Side-chain swaps in an antibody Fv against a dinitrogenase iron-molybdenum cofactor protein

The target is the dinitrogenase iron-molybdenum cofactor protein from Methanomicrobiales: MMVCVTSKGPGPDDLAEERFGRSPYFLFRDTEGGEWSSVANEFADAAGGVGPRAAQVLIDRGARVLITGNVGGNALAVIQAAGIEIYMYRESGTAGDAFQKFTAGQLKKFA

The starting Fv, with each chain numbered sequentially: VH: QVQLQESGPGLVKPSETLSLTCTVSGFSPRGSTVHWVRQAPGKGLEWLGVIYPAGITYYNTPFTSRLTISVDTSKNQFSLKLSSVTAADTAVYYCAREFDGALDHWGQGTLVTVSS VL: EIVLTQSPDFQSVTPKEKVTITCRASQSVKSSLHWYQQKPDQSPKLLIKHISTLQSGIPSRFSGSGSGTDFTLTINSLEAEDAATYYCQQSANEPNTFGQGTKLEIK

The predicted pose of the binder on its target:
């Protein structure tokens, strides 16, 4: 399944980002293997529409899981309506570390 | 194949409400972002608003008091209502699907004329 | 609101000439700038997204370039079928906005 991780940089060795809508990058990796891909967040600095547009990036990339530190408001509404599961990563570590913890079953599911 | 098709009355009287439907196929309205854009005769494109999944909407500033965009996912339909219309609202109205900020598929457009 | 200003408003061109259309944004739109072609009595058609990504089915004579606030659509060797109005659109902020359009006619 396709997993999205919010990240401060374009690679899995960059630090994970706690913010969803204003995350600098969205990183994608399939749990079945393959390479990481990344999308720079064009809306990170926008005045509005930030959350829903970020959530649409996940939908367009076929994400089934989101790993992030915080999500709420309109972003949460869009993600939940799309049936994307959310797991929380709020500790120091890379985007790759967050993904590995998810695959190990070590992350707490958001409600 | 992704398709969008606008429909509604071609003529609306001043002060009444313009109501349009955008029927879609080839993609799920539930997980999709759709925009509405209009074009007055001989003029350029004017962005009206957007609806995101879960019914989250944003409207262009001049329209915030008159415009309602909605979706009925069970009918594969998006809707636009514009209240208190005047002759300035005469235009071809388009619905368009968004992918990564760009509008990659457009309906054919429907002309609405506001006239007594 | 981000204003997009296109130049020129109108251009009459000879087939096989190179055509450039510019779009200038009132503030940075980063890479969220897209180009559309609209032929008479037709819906707009997406040509290029994110400055330079040519869409499937669009002839390679079309190209896009620029960054930040200054963008260019280029038609390398104009064909008669390219007579149309061209619009830029930014999706960096809401409201989204379009340029005023550039009409190309064939001499």

All structures and binding effects described here are computed predictions, and none is an experimental measurement.

1. What happens when heavy-chain I56F puts an aromatic ring into CDR-H2? The swap is predicted to destabilize the complex. Ile56 rests against target Asn74, whereas phenylalanine also reaches target Pro52, Ala77 and Val78. Meanwhile, heavy-chain Tyr58 loses target Gly49, and light-chain Asn93 loses target Ala46. The ring may gain its contacts at the expense of the fit elsewhere. The starting design remains the current lead.

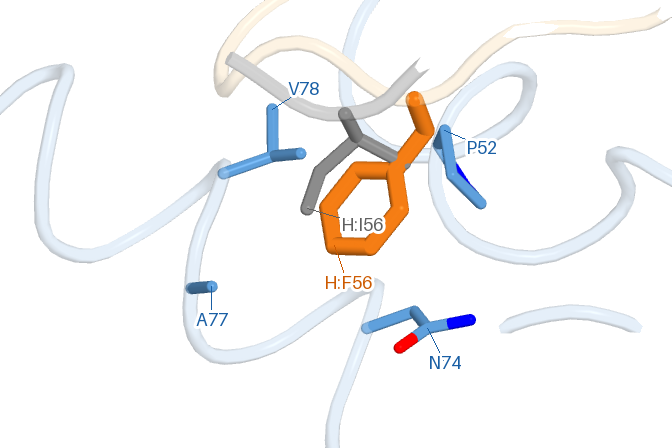
Heavy-chain I56F, with the old side chain in gray, the new one in orange, and target Pro52, Asn74, Ala77 and Val78 in blue. The close-ups each come from a single predicted structure, whose polar contacts are dashed; the text follows the consensus of the predictions, so the two can differ.

2. How does CDR-H3 respond when heavy-chain D100F trades an acid for a ring? This mutant is predicted to be strongly deleterious. Asp100 lies near target Asp60, so removing its charge might relieve repulsion, yet the mutant has no reliable modelled binding arrangement. A bulky hydrophobic group probably suits this charged surface poorly.

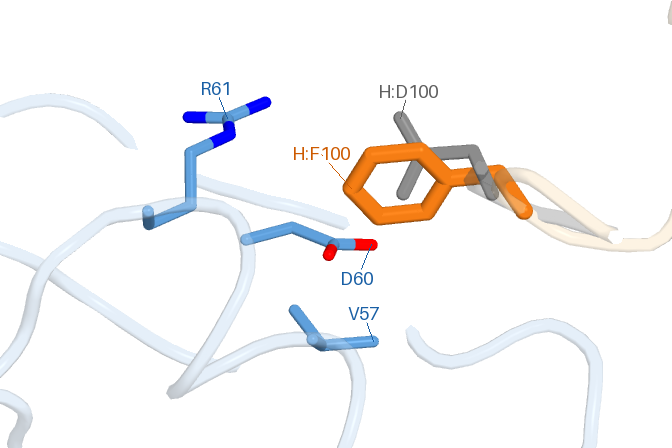
Heavy-chain D100F with target Val57, Asp60 and Arg61.

3. What if light-chain E94L replaces an acid in CDR-L3 with an aliphatic side chain? The change is predicted to stabilize the complex. Glu94 forms a salt bridge with target Arg53, and leucine instead packs against that residue, whose long side chain offers nonpolar surface as well as charge. Heavy-chain Asp100 gains a backbone hydrogen bond to target Asp60, and light-chain Lys30 settles against target Glu42. These gains apparently outweigh the costs: heavy-chain Pro53 loses target Ile59, while heavy-chain Glu98 gives up its own bridge to Arg53 and lies near the like-charged Asp60. The mutant becomes the current lead.

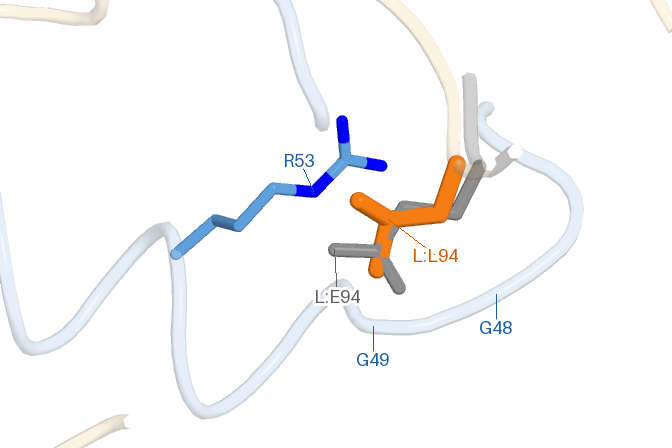
Light-chain E94L with target Gly48, Gly49 and Arg53.

4. Does it matter if heavy-chain T33D adds a negative charge to CDR-H1? It is predicted to destabilize the complex severely. Thr33 hydrogen-bonds to Gln56 on a target helix, and with aspartate the antibody cannot be placed with confidence. The site may need a small, uncharged polar group, since a carboxylate is costly to remove from water.

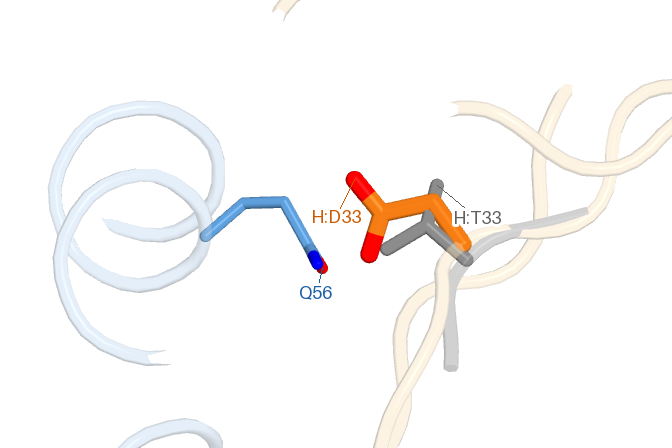
Heavy-chain T33D, laid onto the earlier design's pose, with target Gln56.

5. What does heavy-chain R30P do by bringing proline into CDR-H1? The swap is predicted to be neutral. Arg30 hydrogen-bonds to the backbone of target Ala81, while proline only grazes target Ala81 and Ala82. That bond seems to contribute little overall. The current lead keeps its arginine.

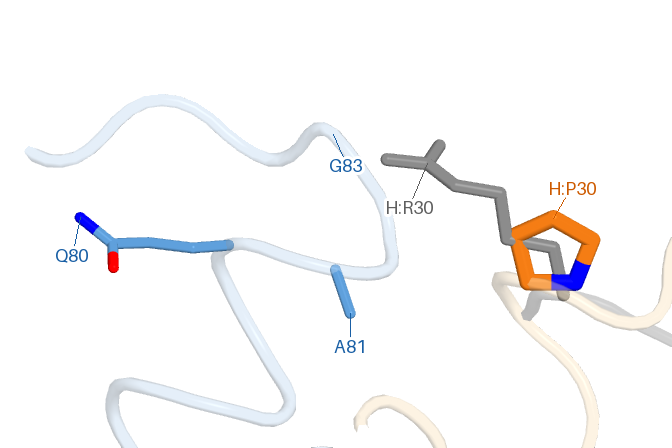
Heavy-chain R30P with target Gln80, Ala81 and Gly83.

6. Suppose light-chain L94G removes the new CDR-L3 side chain altogether: what then? The effect is predicted to be deleterious. Leucine's packing against target Arg53 gives way to a hydrogen bond from the glycine backbone, and light-chain Asn93 gains one to the backbone of target Ala47. These do not compensate, which suggests that leucine does more than remove a charge. Its nonpolar surface probably matters, and glycine may also loosen the loop. Leu94 stays.

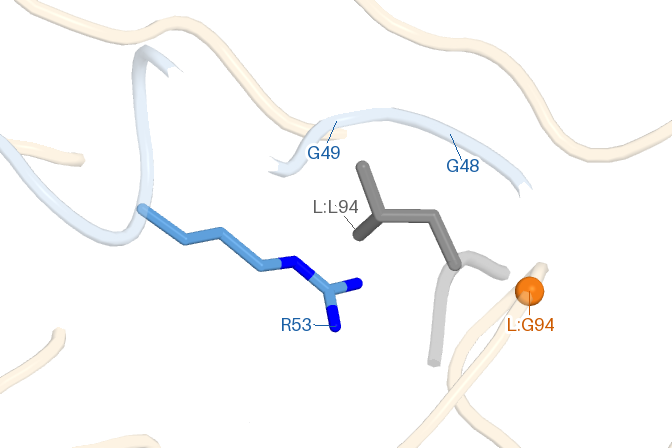
Light-chain L94G with target Gly48, Gly49 and Arg53.

7. How does a short, branched residue fare in CDR-H1, as in heavy-chain R30V? Predicted stability is essentially unchanged. Valine loses the hydrogen bond to the backbone of target Ala81 and only brushes that residue. Together with proline, it points to a tolerant position, but the swap is not carried forward.

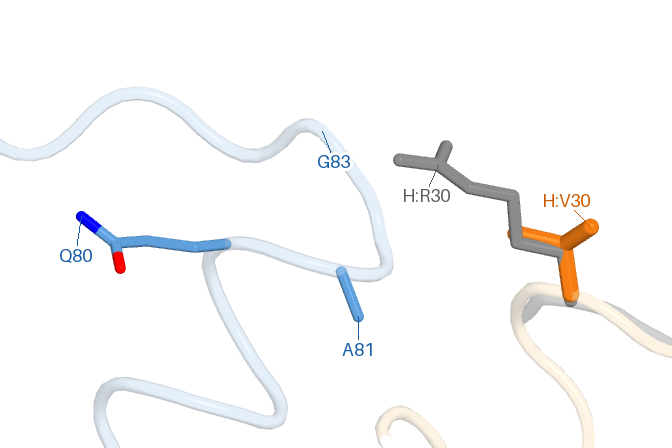
Heavy-chain R30V with target Gln80, Ala81 and Gly83.

8. Are two isomers interchangeable in CDR-H2, as in heavy-chain I56L? Leucine is predicted to destabilize the complex. Both side chains lie against target Asn74, so the contacts do not explain the difference. Because phenylalanine also falls short, isoleucine's branching close to the backbone may be what fits here.

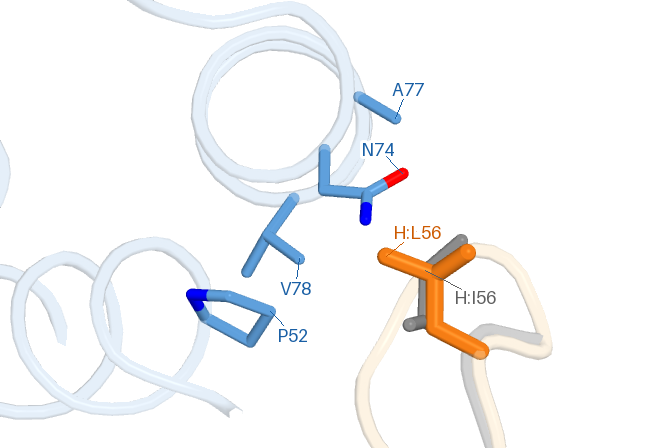
Heavy-chain I56L with target Pro52, Asn74, Ala77 and Val78.

9. What follows when heavy-chain Y52A trims a CDR-H2 side chain to a methyl group? The mutant is predicted to be highly deleterious. Tyr52 lies against Pro52 and Arg53 on a target helix, and without it no dependable bound structure emerges. Aromatic rings pair well with both proline and arginine, so this one is likely an anchor.

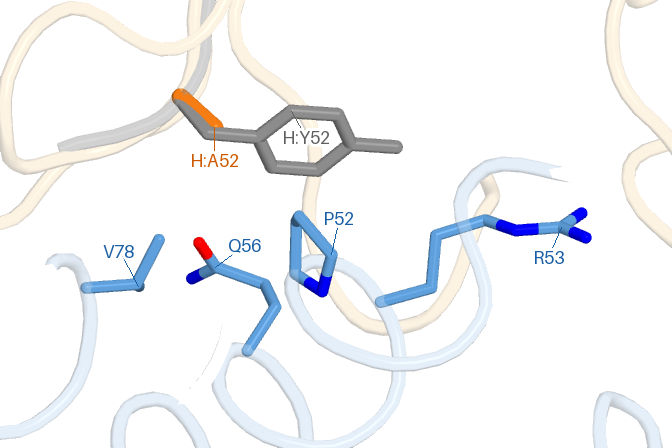
Heavy-chain Y52A, laid onto the earlier design's pose, with target Pro52, Arg53, Gln56 and Val78.

10. What about heavy-chain D100Q, which gives CDR-H3 a polar but uncharged residue? This one is predicted to be neutral. In the current lead, Asp100 makes a backbone hydrogen bond to target Asp60 and a salt bridge to target Arg61. Glutamine keeps the first and exchanges the second for packing against Asp60, apparently an even trade. Set beside phenylalanine, this suggests that polarity matters more than charge here. Aspartate is retained.

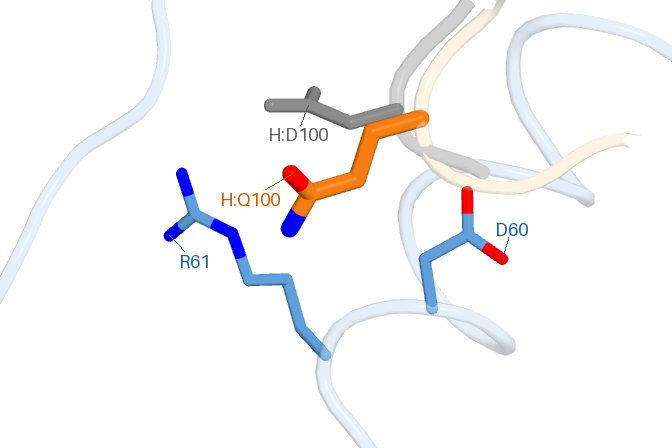
Heavy-chain D100Q with target Asp60 and Arg61.

11. How does a larger aromatic group perform in CDR-H2, with heavy-chain Y58W? The complex is predicted to be destabilized. Tyr58 sits against target Gly49 and Pro52 and hydrogen-bonds to target Asn74, whereas tryptophan makes no lasting contact with the target. The indole lacks the hydroxyl and may be too wide for the same space.

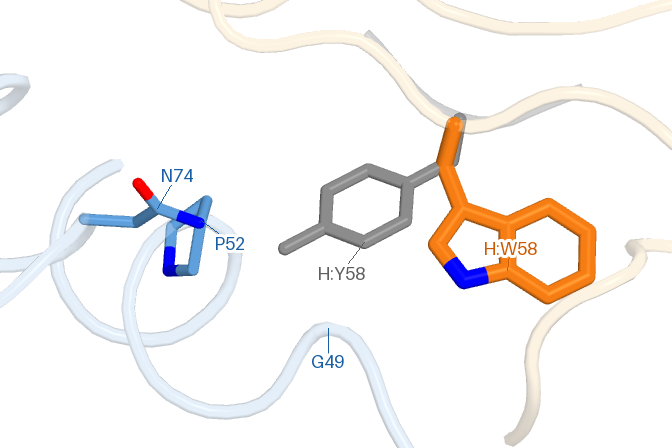
Heavy-chain Y58W with target Gly49, Pro52 and Asn74.

12. What comes of heavy-chain A54H, which adds an imidazole to the same loop? It is predicted to destabilize the complex greatly. Ala54 touches target Ala77, and histidine reaches Ala81 as well. Heavy-chain Thr33 and Ile56 gain packing, but heavy-chain Tyr58 trades target Pro52 for a hydrogen bond to the backbone of target Gly49, and light-chain Ala92 loses its backbone bond to target Arg53. Such scattered changes suggest that extra bulk against this helix shifts the whole antibody.

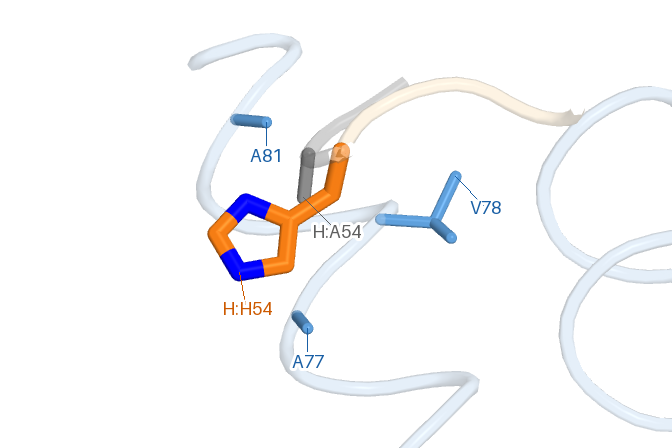
Heavy-chain A54H with target Ala77, Val78 and Ala81.

13. Can a medium-sized hydrophobic residue stand in for a CDR-H2 ring, as in heavy-chain Y52V? Valine is predicted to be strongly deleterious. It only skims target Pro52 and Val78, losing tyrosine's packing against Pro52 and Arg53. Light-chain Lys30 also stops packing against target Glu42, and separating heavy-chain Glu98 from target Asp60 does not make up for these losses. As with alanine, the ring's reach and flat face seem to be missed.

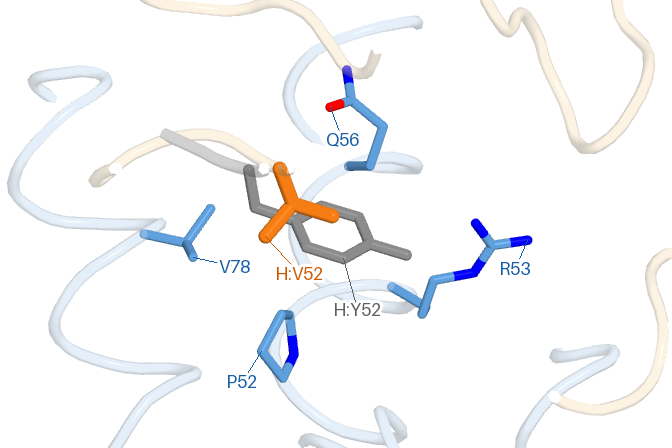
Heavy-chain Y52V with target Pro52, Arg53, Gln56 and Val78.

14. What happens in CDR-L1 when light-chain S32L exchanges a hydroxyl for a hydrocarbon branch? The swap is predicted to be beneficial. Ser32 hydrogen-bonds to target Glu42 through both backbone and side chain. Leucine gives up those bonds and packs against Glu42 and Phe43 in the same target loop. Covering the phenylalanine plausibly earns more than hydrogen bonds that water could also supply. Leu32 joins Leu94 in the current lead.

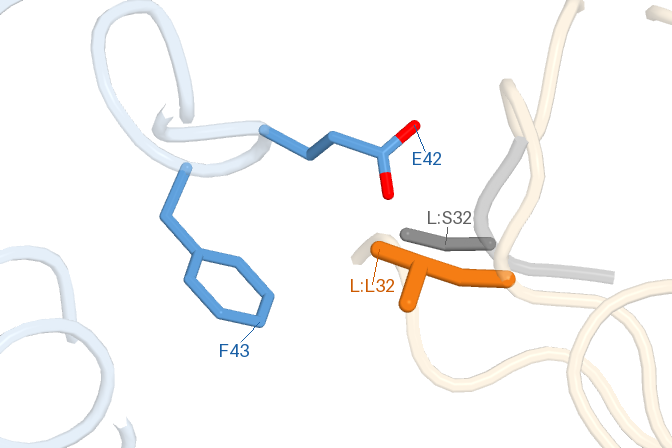
Light-chain S32L with target Glu42 and Phe43.

15. Does adding a small side chain to CDR-H3, with heavy-chain G101S, make a difference? Serine is predicted to stabilize the complex. Gly101 scarcely reaches target Asp60, and serine makes only glancing contact with target Phe43 and Asp60, while heavy-chain Arg30 gains packing against target Ala81. These contacts explain little, though serine may help by restricting the loop's flexibility. The swap is kept.

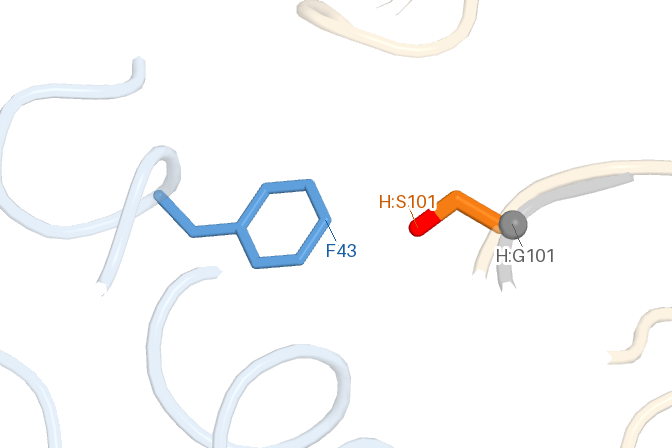
Heavy-chain G101S with target Phe43.

The best design combines light-chain E94L and S32L with heavy-chain G101S, and is predicted to form a far more stable complex than the start: VH: QVQLQESGPGLVKPSETLSLTCTVSGFSPRGSTVHWVRQAPGKGLEWLGVIYPAGITYYNTPFTSRLTISVDTSKNQFSLKLSSVTAADTAVYYCAREFDSALDHWGQGTLVTVSS VL: EIVLTQSPDFQSVTPKEKVTITCRASQSVKSLLHWYQQKPDQSPKLLIKHISTLQSGIPSRFSGSGSGTDFTLTINSLEAEDAATYYCQQSANLPNTFGQGTKLEIK

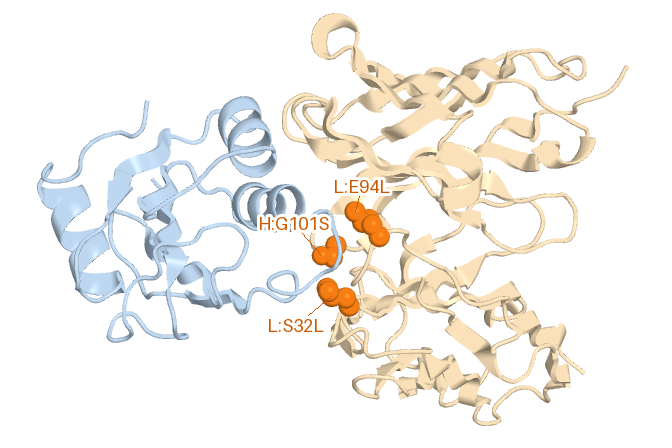
The final complex, with the target in pale blue, the antibody in pale orange and the side chains that differ from the start as orange spheres.

What, then, does this target want from a binder? The predictions favor a closely fitted heavy-chain CDR-H2: aromatic Tyr52 against target Pro52 and Arg53, small Ala54 against target Ala77, Ile56 against target Asn74, and Tyr58 against target Gly49 and Pro52. Elsewhere in the heavy chain they favor uncharged Thr33 for target Gln56, a polar residue at 100 beside target Asp60, and serine over glycine at 101, while position 30 is permissive. In the light chain they prefer leucine at 94 against target Arg53 and at 32 against target Glu42 and Phe43, even at the price of a salt bridge or hydrogen bonds. The changes they disfavor are shrinking heavy-chain 52 or light-chain 94, placing an acid at heavy-chain 33, reshaping heavy-chain Ile56, and putting bulkier, ring-bearing residues at heavy-chain 54, 58 or 100.